# Designing a minibinder against a terpene synthase domain

A phenylalanine sits on one of this target's helices, its ring within reach of both the strands and the long helix of a 92-residue minibinder. The target is a terpene synthase metal-binding domain-containing protein from Pentapetalae, possibly just one domain of it. Every structure here is computed, and every binding outcome is inferred from those structures, not measured.

Target sequence: MANDDMYDTYGSLDEVELFTDAVKRWDTGAMVKLPCYMQICYLAMFNFGNDLAYYDLKIHGLNLLSNIKNEVANNVLGYFEFFLFL

Starting binder: MSDEDDDELNINVEFEIEFDEEDDVLIITIIVTLTDSDGDELTGEMTYKLPDSPEDPEERIKQIVNAVLKYTVRILKLLKKFLKKLKEEEEQ

In silico complex, binder last:
């Protein structure tokens, strides 16, 4: 029997998978399929990751962008699955 | 009447990074601005500080990514709650 939970689209599994895919691709083109509120969060994370990498390059002489991208990609699904269940 | 896009919640999220040389810490500031259809703004700001200890950059990146993902989930939960509330008001 269908109920209102079947129309609950905010934070759905499909949206989390799209967000995870966008993070793994790490480009602004990847976000176009996301709902607007998720696009904004993606841009914030994307800009932050790039800013942190720039900080590390400038201050420590280290190129850590790949490390940052990988760490986000490896952990985003676990955090966002928690978002769906809670 | 058909101006459904004008009823959209306007959301802005920014992350800022600063280095405090005196305390040897990174300061990460999260700024969320919500603007409703009436033009009223609500701004929230959160700050996260951690040591800038570059001896193990993998551990530092882990801590920062953990914090950023937690804050992003919190922001998404808040946005979900606000969007649901606004949708209920328009439905009636």
């Amino acid at each position: 029997m269908a109920n209102d939970d079947m129309y609950d689209t905010y934070g759905s599994l499909d949206e989390v998978e799209l967000f995870t895919d966008a993070v793994k691709r790490w480009d602004t083109g990847a976000m176009v399929k996301l709902p607007c509120y998720m696009q904004i969060c993606y841009l914030a994370m994307f800009n932050f990751g790039n800013d942190l990498a720039y900080y590390d390059l400038k201050i420590h002489g280290l190129n850590l962008l790949s490390n940052i991208k990988n760490e986000v990609a490896n952990n985003v699904l676990g955090y966002f699955e928690f978002f769906l269940f809670l | 009447m058909s101006d459904e896009d004008d009823d959209e919640l306007n959301i802005n999220v920014e992350f800022e990074i600063e280095f405090d040389e005196e305390d040897d810490v990174l300061i990460i500031t999260i700024i969320v601005t919500l603007t409703d259809s009436d033009g009223d703004e609500l701004t929230g700001e959160m700050t996260y500080k951690l040591p800038d200890s570059p001896e193990d950059p993998e551990e530092r990146i882990k801590q920062i990514v953990n914090a950023v993902l937690k804050y992003t989930v919190r922001i998404l939960k808040l946005l979900k709650k606000f969007l649901k509330k606004l949708k209920e008001e328009e439905e009636q």

That ring is the target's Phe48, part of a largely hydrophobic, helical surface. The binder's first strand runs past the target's Ile40, Ala44 and Phe48, and the loop carrying binder Asp52 meets the target's Tyr55 and His60. The binder's long second helix stretches from the target's Leu64 to its Phe83 and Tyr37.

Each round makes mutations in the parent sequence, the best design so far, and is compared with it. All mutations are in the binder.

## Round 1: N12T, I17S and L69A

N12T, I17S and L69A together are predicted to neither help nor hurt binding. Position 12 on the first strand hardly touches the target either way. Nearby, serine gives up Ile17's contacts with the target's Phe48, Asp51 and Leu52. On the long helix, Leu69 lies against the target's Met45, Asn75, Val76 and Tyr79, while alanine reaches only Tyr79. The binder resettles, bringing its Ile30 and Leu50 onto the target, which may offset the losses. The parent sequence stays.

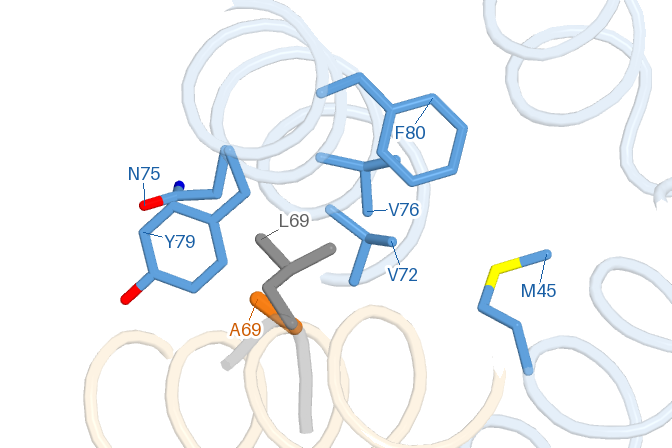
L69A near the target's Met45, Asn75, Val76 and Tyr79, with the old side chain in gray, the new in orange and target residues in blue. These views use one predicted model apiece and draw its polar contacts as dashes; the text goes by what most predictions agree on, which may be fewer bonds.

## Round 2: D52F and N66L

The predicted effect of D52F and N66L on affinity is detrimental. The binder's Asp52 hydrogen-bonds to the target's Tyr55 and His60, whereas phenylalanine finds no lasting partner. On the long helix, leucine rests against the target's Asn75 and Tyr79 but cannot make Asn66's hydrogen bond to Tyr79. Losing polar anchors probably matters, though either mutation could be responsible. Both are dropped.

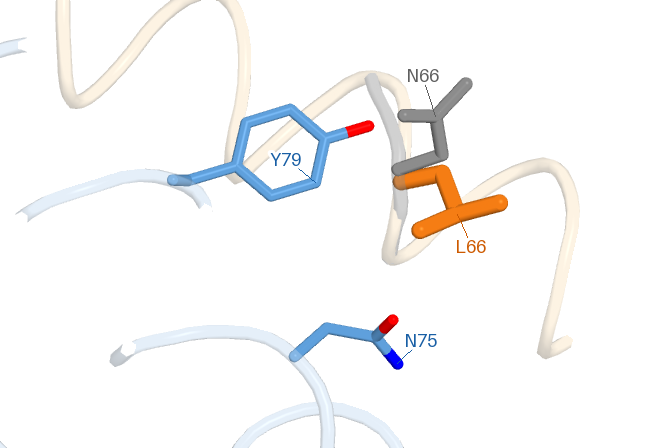
N66L beside the target's Asn75 and Tyr79.

## Round 3: N12S, D52P and L79F

According to the structural model, N12S, D52P and L79F decrease binding. Ser12 stays clear of the target. Proline removes Asp52's hydrogen bonds, although the binder's Ser53 picks one up with the target's His60. Late in the long helix, phenylalanine keeps Leu79's contact with the target's Tyr37 and adds Cys41. The loop change is a plausible cause, but it is not isolated, and none of these is kept.

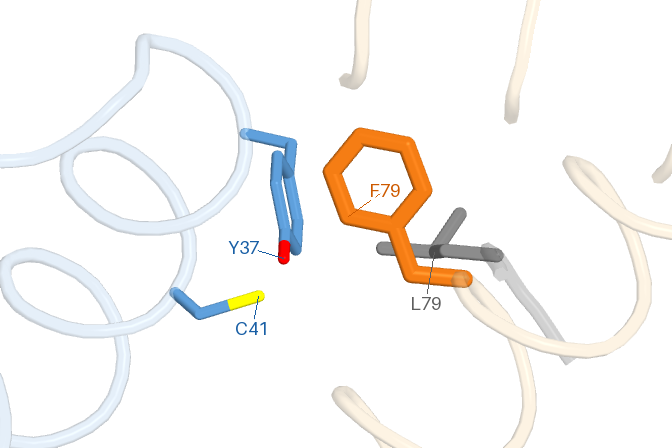
L79F beside the target's Tyr37 and Cys41.

## Round 4: K70M and V73I

Under K70M and V73I, the modelled interface becomes neither stronger nor weaker. Both sit on the long helix, facing an aromatic patch. Methionine keeps Lys70's contact with the target's Tyr79 and adds Phe83. Isoleucine, like Val73, meets the target's Tyr79, Phe80 and Phe83, and also reaches Tyr10. The patch seems to accept extra hydrophobic bulk without rewarding it, so the parent sequence remains.

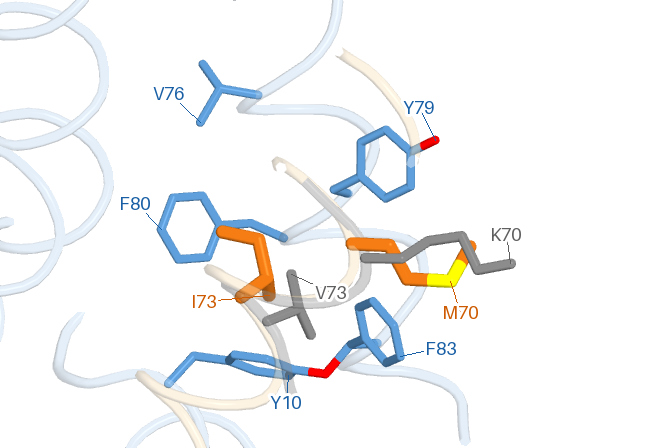
V73I and K70M near the target's Tyr10, Tyr79, Phe80 and Phe83.

## Round 5: K62S and K80M

In the K62S and K80M variant, predicted recognition of the target is intact. Lys62, early in the long helix, leans against the target's Glu71, and the small serine hydroxyl hydrogen-bonds to it. Near the helix's far end, methionine loses Lys80's contacts with the target's Tyr10 and Phe83. Either the effects cancel or neither lysine matters much. The pair is not adopted.

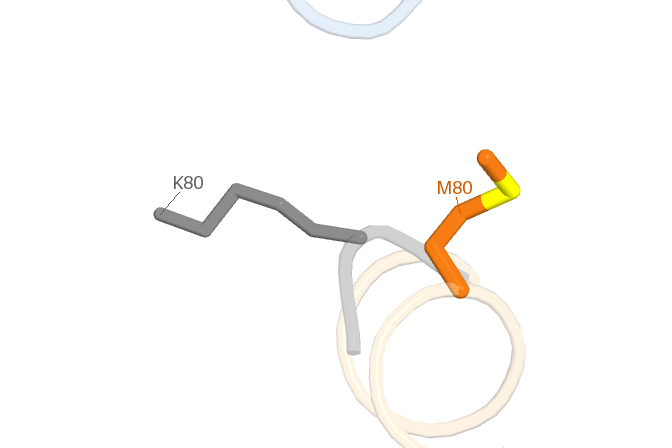
K80M, with the old binder laid onto the new pose and no target residue close enough to draw.

## Round 6: D52L, P54I and N66D

The variant with D52L, P54I and N66D is predicted to be affinity-lowering. In the loop, leucine only grazes the target's Tyr55, without Asp52's hydrogen bonds, and isoleucine loses Pro54's contact with the target's His60. Binder Asp66 keeps the hydrogen bond to the target's Tyr79 but puts a negative charge near the target's Glu71. A looser loop and charge repulsion could both contribute. The parent sequence stands.

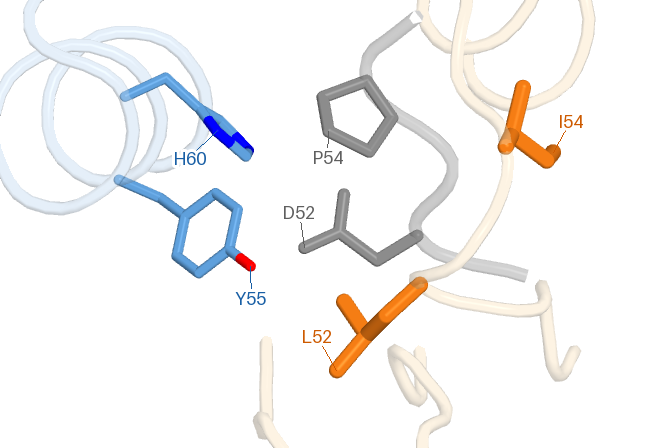
D52L and P54I near the target's Tyr55 and His60.

## Round 7: I17M and K70T

Evaluated together, I17M and K70T neither help nor hurt predicted binding. On the first strand, the longer, flexible methionine keeps Ile17's contacts with the target's Phe48, Asp51 and Leu52 and extends to Tyr55. Threonine at helix position 70 nearly lets go of the target's Tyr79. Both positions look permissive, and neither mutation is retained.

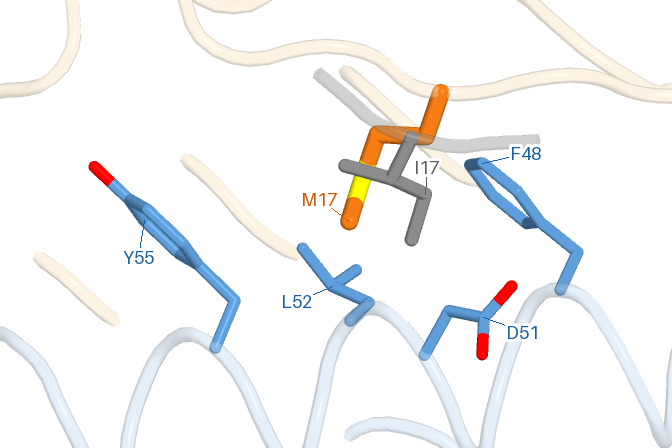
I17M among the target's Phe48, Asp51, Leu52 and Tyr55.

## Round 8: A67I and L79I

The expected effect of A67I and L79I on affinity is beneficial. Both lie on the long helix. Position 67 has no stable contact with the target before or after, and binder Ile79 touches the target's Tyr37 just as leucine does. The target's Met45 trades the binder's Thr72 for its Val68. These contacts do not explain the gain, though a subtle adjustment of the helix might. This variant becomes the parent sequence.

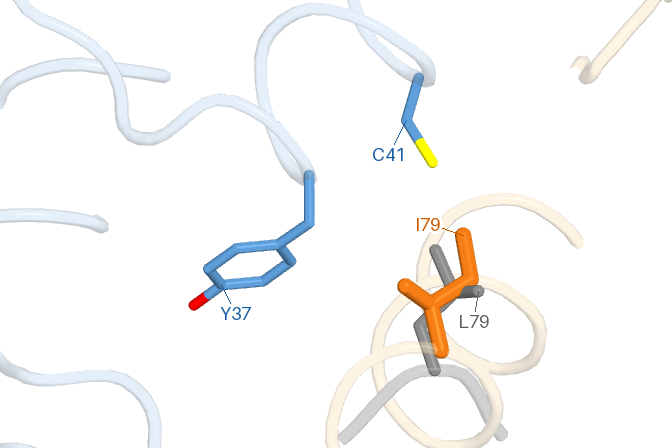
L79I near the target's Tyr37 and Cys41.

## Round 9: E14A, F15Y and L76A

In the structural model, E14A, F15Y and L76A leave binding essentially unaffected. Strand position 14 only brushes the target's Ala44 either way, and tyrosine preserves Phe15's contacts with the target's Ala44, Met45 and Phe48. On the long helix, Leu76 touches the target's Tyr37, Met38, Cys41, Phe80 and Phe83, of which alanine keeps only Tyr37. The binder's Thr72 now reaches the target's Cys41, but the tolerance is largely unexplained. Nothing is carried forward.

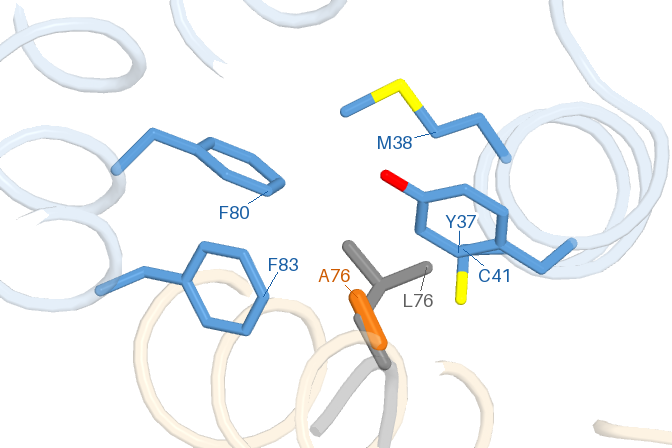
L76A near the target's Tyr37, Met38, Cys41, Phe80 and Phe83.

## Round 10: D6E and L69F

Under D6E and L69F, the interface is expected to become weaker. Position 6, on the short first helix, stays off the target. Phenylalanine keeps Leu69's contacts with the target's Val72, Asn75, Val76 and Tyr79 and adds Met45. However, the binder's Asn66 switches its hydrogen bond from the target's Tyr79 to Asn75, and binder Val73 loses the target's Phe80. The ring may be displacing its neighbours. Both mutations are set aside.

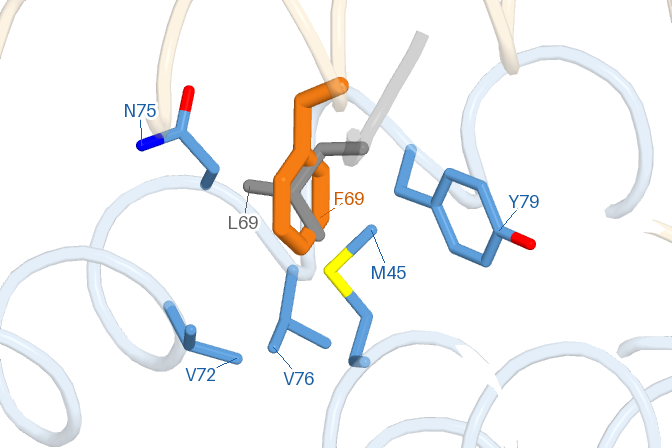
L69F among the target's Met45, Val72, Asn75, Val76 and Tyr79.

## Round 11: I61H, V65Q and K80H

In the I61H, V65Q and K80H variant, predicted recognition is much poorer. All are on the long helix. Histidine abandons Ile61's contacts with the target's Leu64, Ile68 and Glu71, only skimming Asn67. Glutamine hydrogen-bonds to the target's Glu71 but loses Val65's contact with Val72. The binder moves, and its His80, replacing a loosely engaged lysine, meets the target's Phe83 and hydrogen-bonds to Tyr79. The new polar bonds apparently cannot replace the lost hydrophobic fit, and the parent sequence stays.

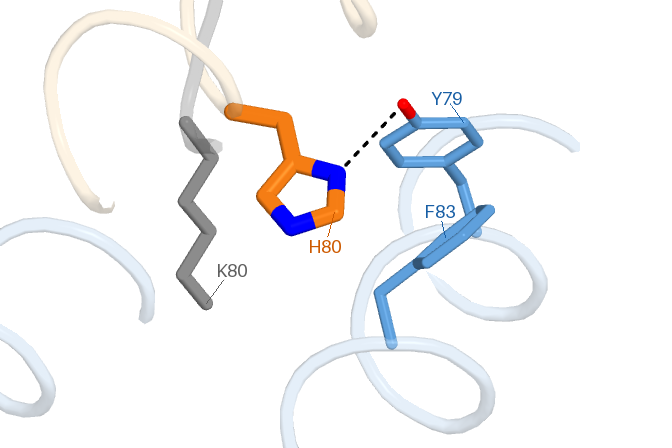
K80H beside the target's Tyr79 and Phe83, with the old binder laid onto the new pose.

## Round 12: V13F and V65Y

The V13F and V65Y variant is predicted to be strongly affinity-lowering. In the parent sequence, strand residue Val13 sits against the target's Ile40 and Ala44, and helix residue Val65 against the target's Glu71 and Val72. The variant cannot be placed reliably, so its contacts are unknown. Aromatic rings may simply not fit where these valines do. It is discarded.

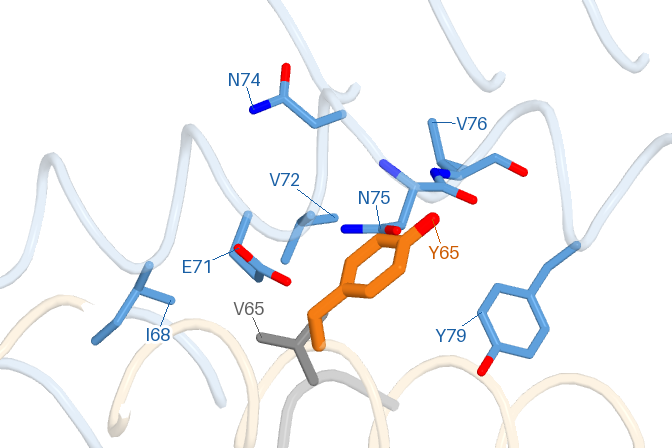
V65Y near the target's Ile68, Glu71, Val72 and Asn75, with the variant laid onto the earlier design's pose.

## Round 13: I64M and L69I

I64M and L69I together neither help nor hurt computed binding. On the long helix, methionine keeps Ile64's contacts with the target's Phe48 and Leu52. Isoleucine at 69 retains the target's Asn75, Val76 and Tyr79 while exchanging Val72 for Met45. Aliphatic side chains of similar size seem interchangeable here, and the parent sequence is unchanged.

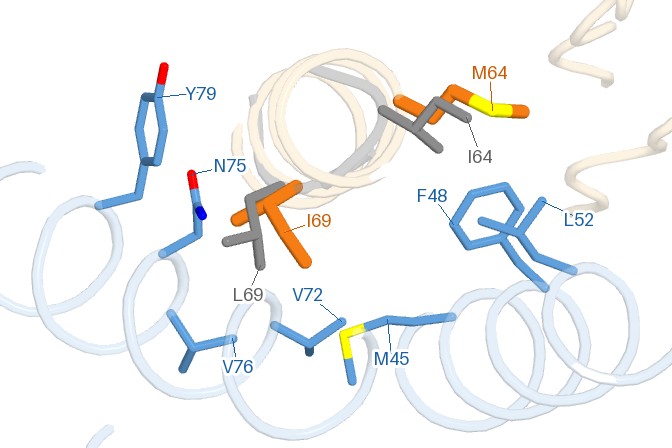
L69I and I64M near the target's Met45, Phe48, Leu52, Val76 and Tyr79.

## Round 14: E58L and V65G

The predicted effect of E58L and V65G on affinity is severely detrimental. At the start of the long helix, Glu58 just brushes the target's Asn67, and leucine has no regular partner. Glycine removes Val65's contacts with the target's Glu71 and Val72, leaving a backbone hydrogen bond to Asn75. The binder repositions, and its Ile17 loses the target's Phe48 and Asp51. Glycine, which leaves a gap and tends to destabilize helices, is the likelier cause. Neither mutation is kept.

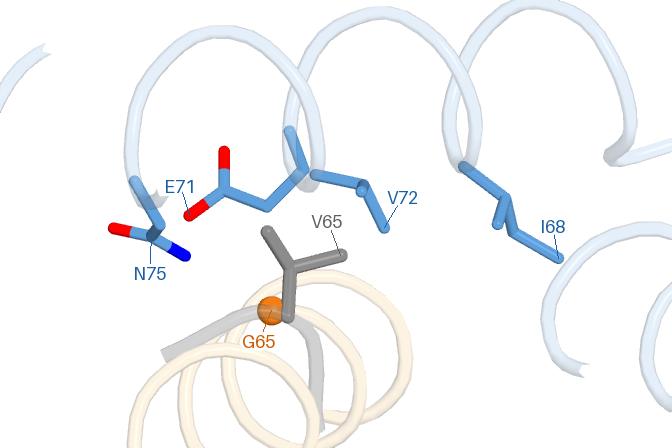
V65G near the target's Ile68, Glu71, Val72 and Asn75.

## Round 15: D52L, K62H and V68Y

According to the model, D52L, K62H and V68Y leave binding about where it is. This time the loop leucine lies against the target's Tyr55 and Ile59, with a backbone hydrogen bond to His60, so aspartate is not indispensable. Binder His62 hydrogen-bonds to the target's Glu71, which lysine only touches. In mid-helix, tyrosine keeps Val68's contact with the target's Met45 and trades Phe48 for Trp26, Gly49 and Val72. Gains and losses may balance, and the parent sequence remains.

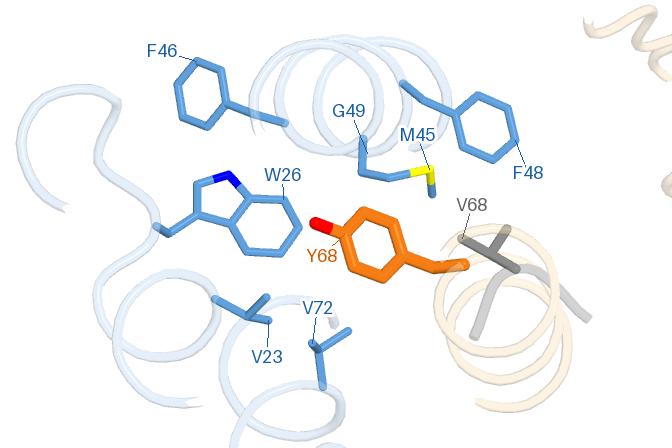
V68Y near the target's Trp26, Met45, Phe48, Gly49 and Val72.

## Round 16: S2P, I11P and F15R

Under S2P, I11P and F15R, the modelled interface becomes stronger. Position 2 stays away from the target, and strand residue Pro11 touches the target's Ile40 as isoleucine does. Arginine gives up Phe15's contacts with the target's Ala44 and Met45 but stays against Phe48 and forms a salt bridge with Asp51. Its long stem and charged tip suit a ring beside an acid.

The binder also reseats: its Val13 and Ile17 lose contacts, its Leu9 reaches the target's Ile40, and its Ile30 and Tyr48 meet the target's Phe48. The salt bridge or the new seating could explain the gain. All three mutations enter the parent sequence.

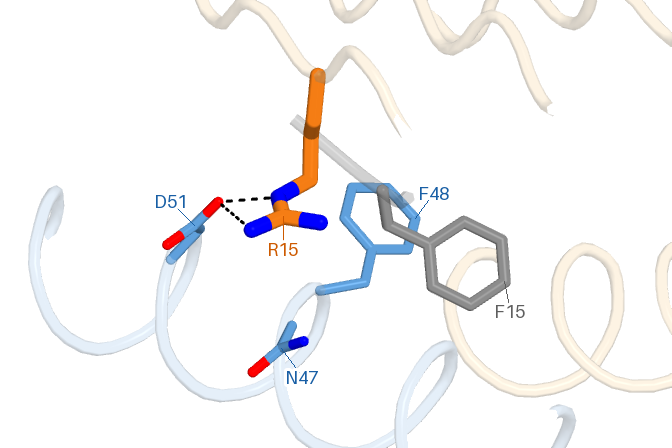
F15R near the target's Asn47, Phe48 and Asp51, with the old binder laid onto the new pose.

## Round 17: D6T and K49E

In the D6T and K49E variant, computed recognition is intact. Unlike Asp6, threonine on the short helix lightly touches the target's Cys36 and Tyr37. Position 49, on the third strand, stays out of the interface with either charge. Both are probably too peripheral to matter, and neither is adopted.

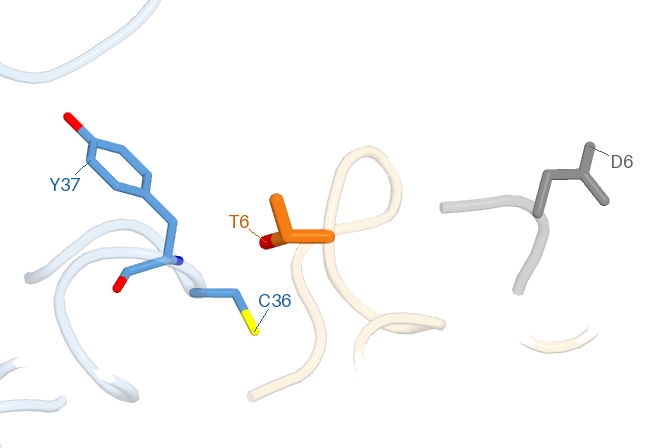
D6T near the target's Cys36 and Tyr37, with the old binder laid onto the new pose.

## Round 18: L26F, I61F and V65N

The variant with L26F, I61F and V65N is predicted to be sharply affinity-lowering. In the parent sequence, Leu26 on the second strand meets the target's Tyr55. Binder Ile61 meets the target's Leu64, Asn67 and Glu71, and binder Val65 the target's Ile68, Glu71 and Val72. No trustworthy pose emerges for the variant. Added bulk and a polar side chain in a hydrophobic spot may both interfere. The mutations are dropped.

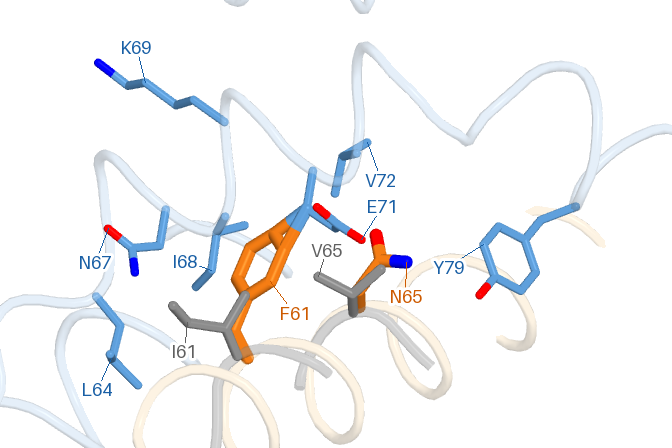
I61F and V65N near the target's Leu64, Asn67, Ile68, Glu71 and Val72.

## The final design

The best design comes from round 16 and carries S2P, I11P, F15R, A67I and L79I. It is predicted to bind far better than the start, with a confidently modelled interface. In this pose the binder's Ile67, out of contact when introduced, lies against the target's Phe48 and Leu52.

Final sequence: MPDEDDDELNPNVEREIEFDEEDDVLIITIIVTLTDSDGDELTGEMTYKLPDSPEDPEERIKQIVNIVLKYTVRILKLIKKFLKKLKEEEEQ

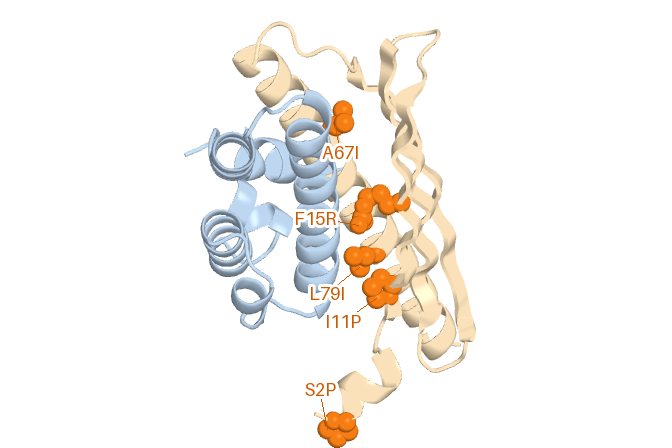
The whole final complex, with the target in pale blue, the binder in pale orange and side chains that differ from the start as orange spheres.

## What this target wants from a binder

The predictions favor hydrophobic cover around the target's Phe48, supplied by the binder's Ile28, Ile30, Tyr48, Ile67, Val68 and Tyr71. At the edge of that patch, the best design pairs binder Arg15 with the target's Asp51 and binder Arg60 with the target's Asp56.

They also favor compact, branched hydrophobic side chains at binder positions 61 and 65, facing the target's Leu64, Ile68, Glu71 and Val72. Every variant that replaces Val65, whether with glutamine, asparagine, tyrosine or glycine, fares far worse, though always alongside other mutations. Binder position 69 accepts leucine, isoleucine or alanine, and Val73 or Ile73 suits the target's Tyr79, Phe80 and Phe83.

Among polar contacts, the models favor keeping binder Asn66 bonded to the target's Tyr79 and the binder's loop anchored to the target's Tyr55 and His60, usually through Asp52. They argue against a large, polar or missing side chain at binder position 65 and, more tentatively, against a ring at 61 or 69, an acid near the target's Glu71, and loop mutations that let go of its Tyr55.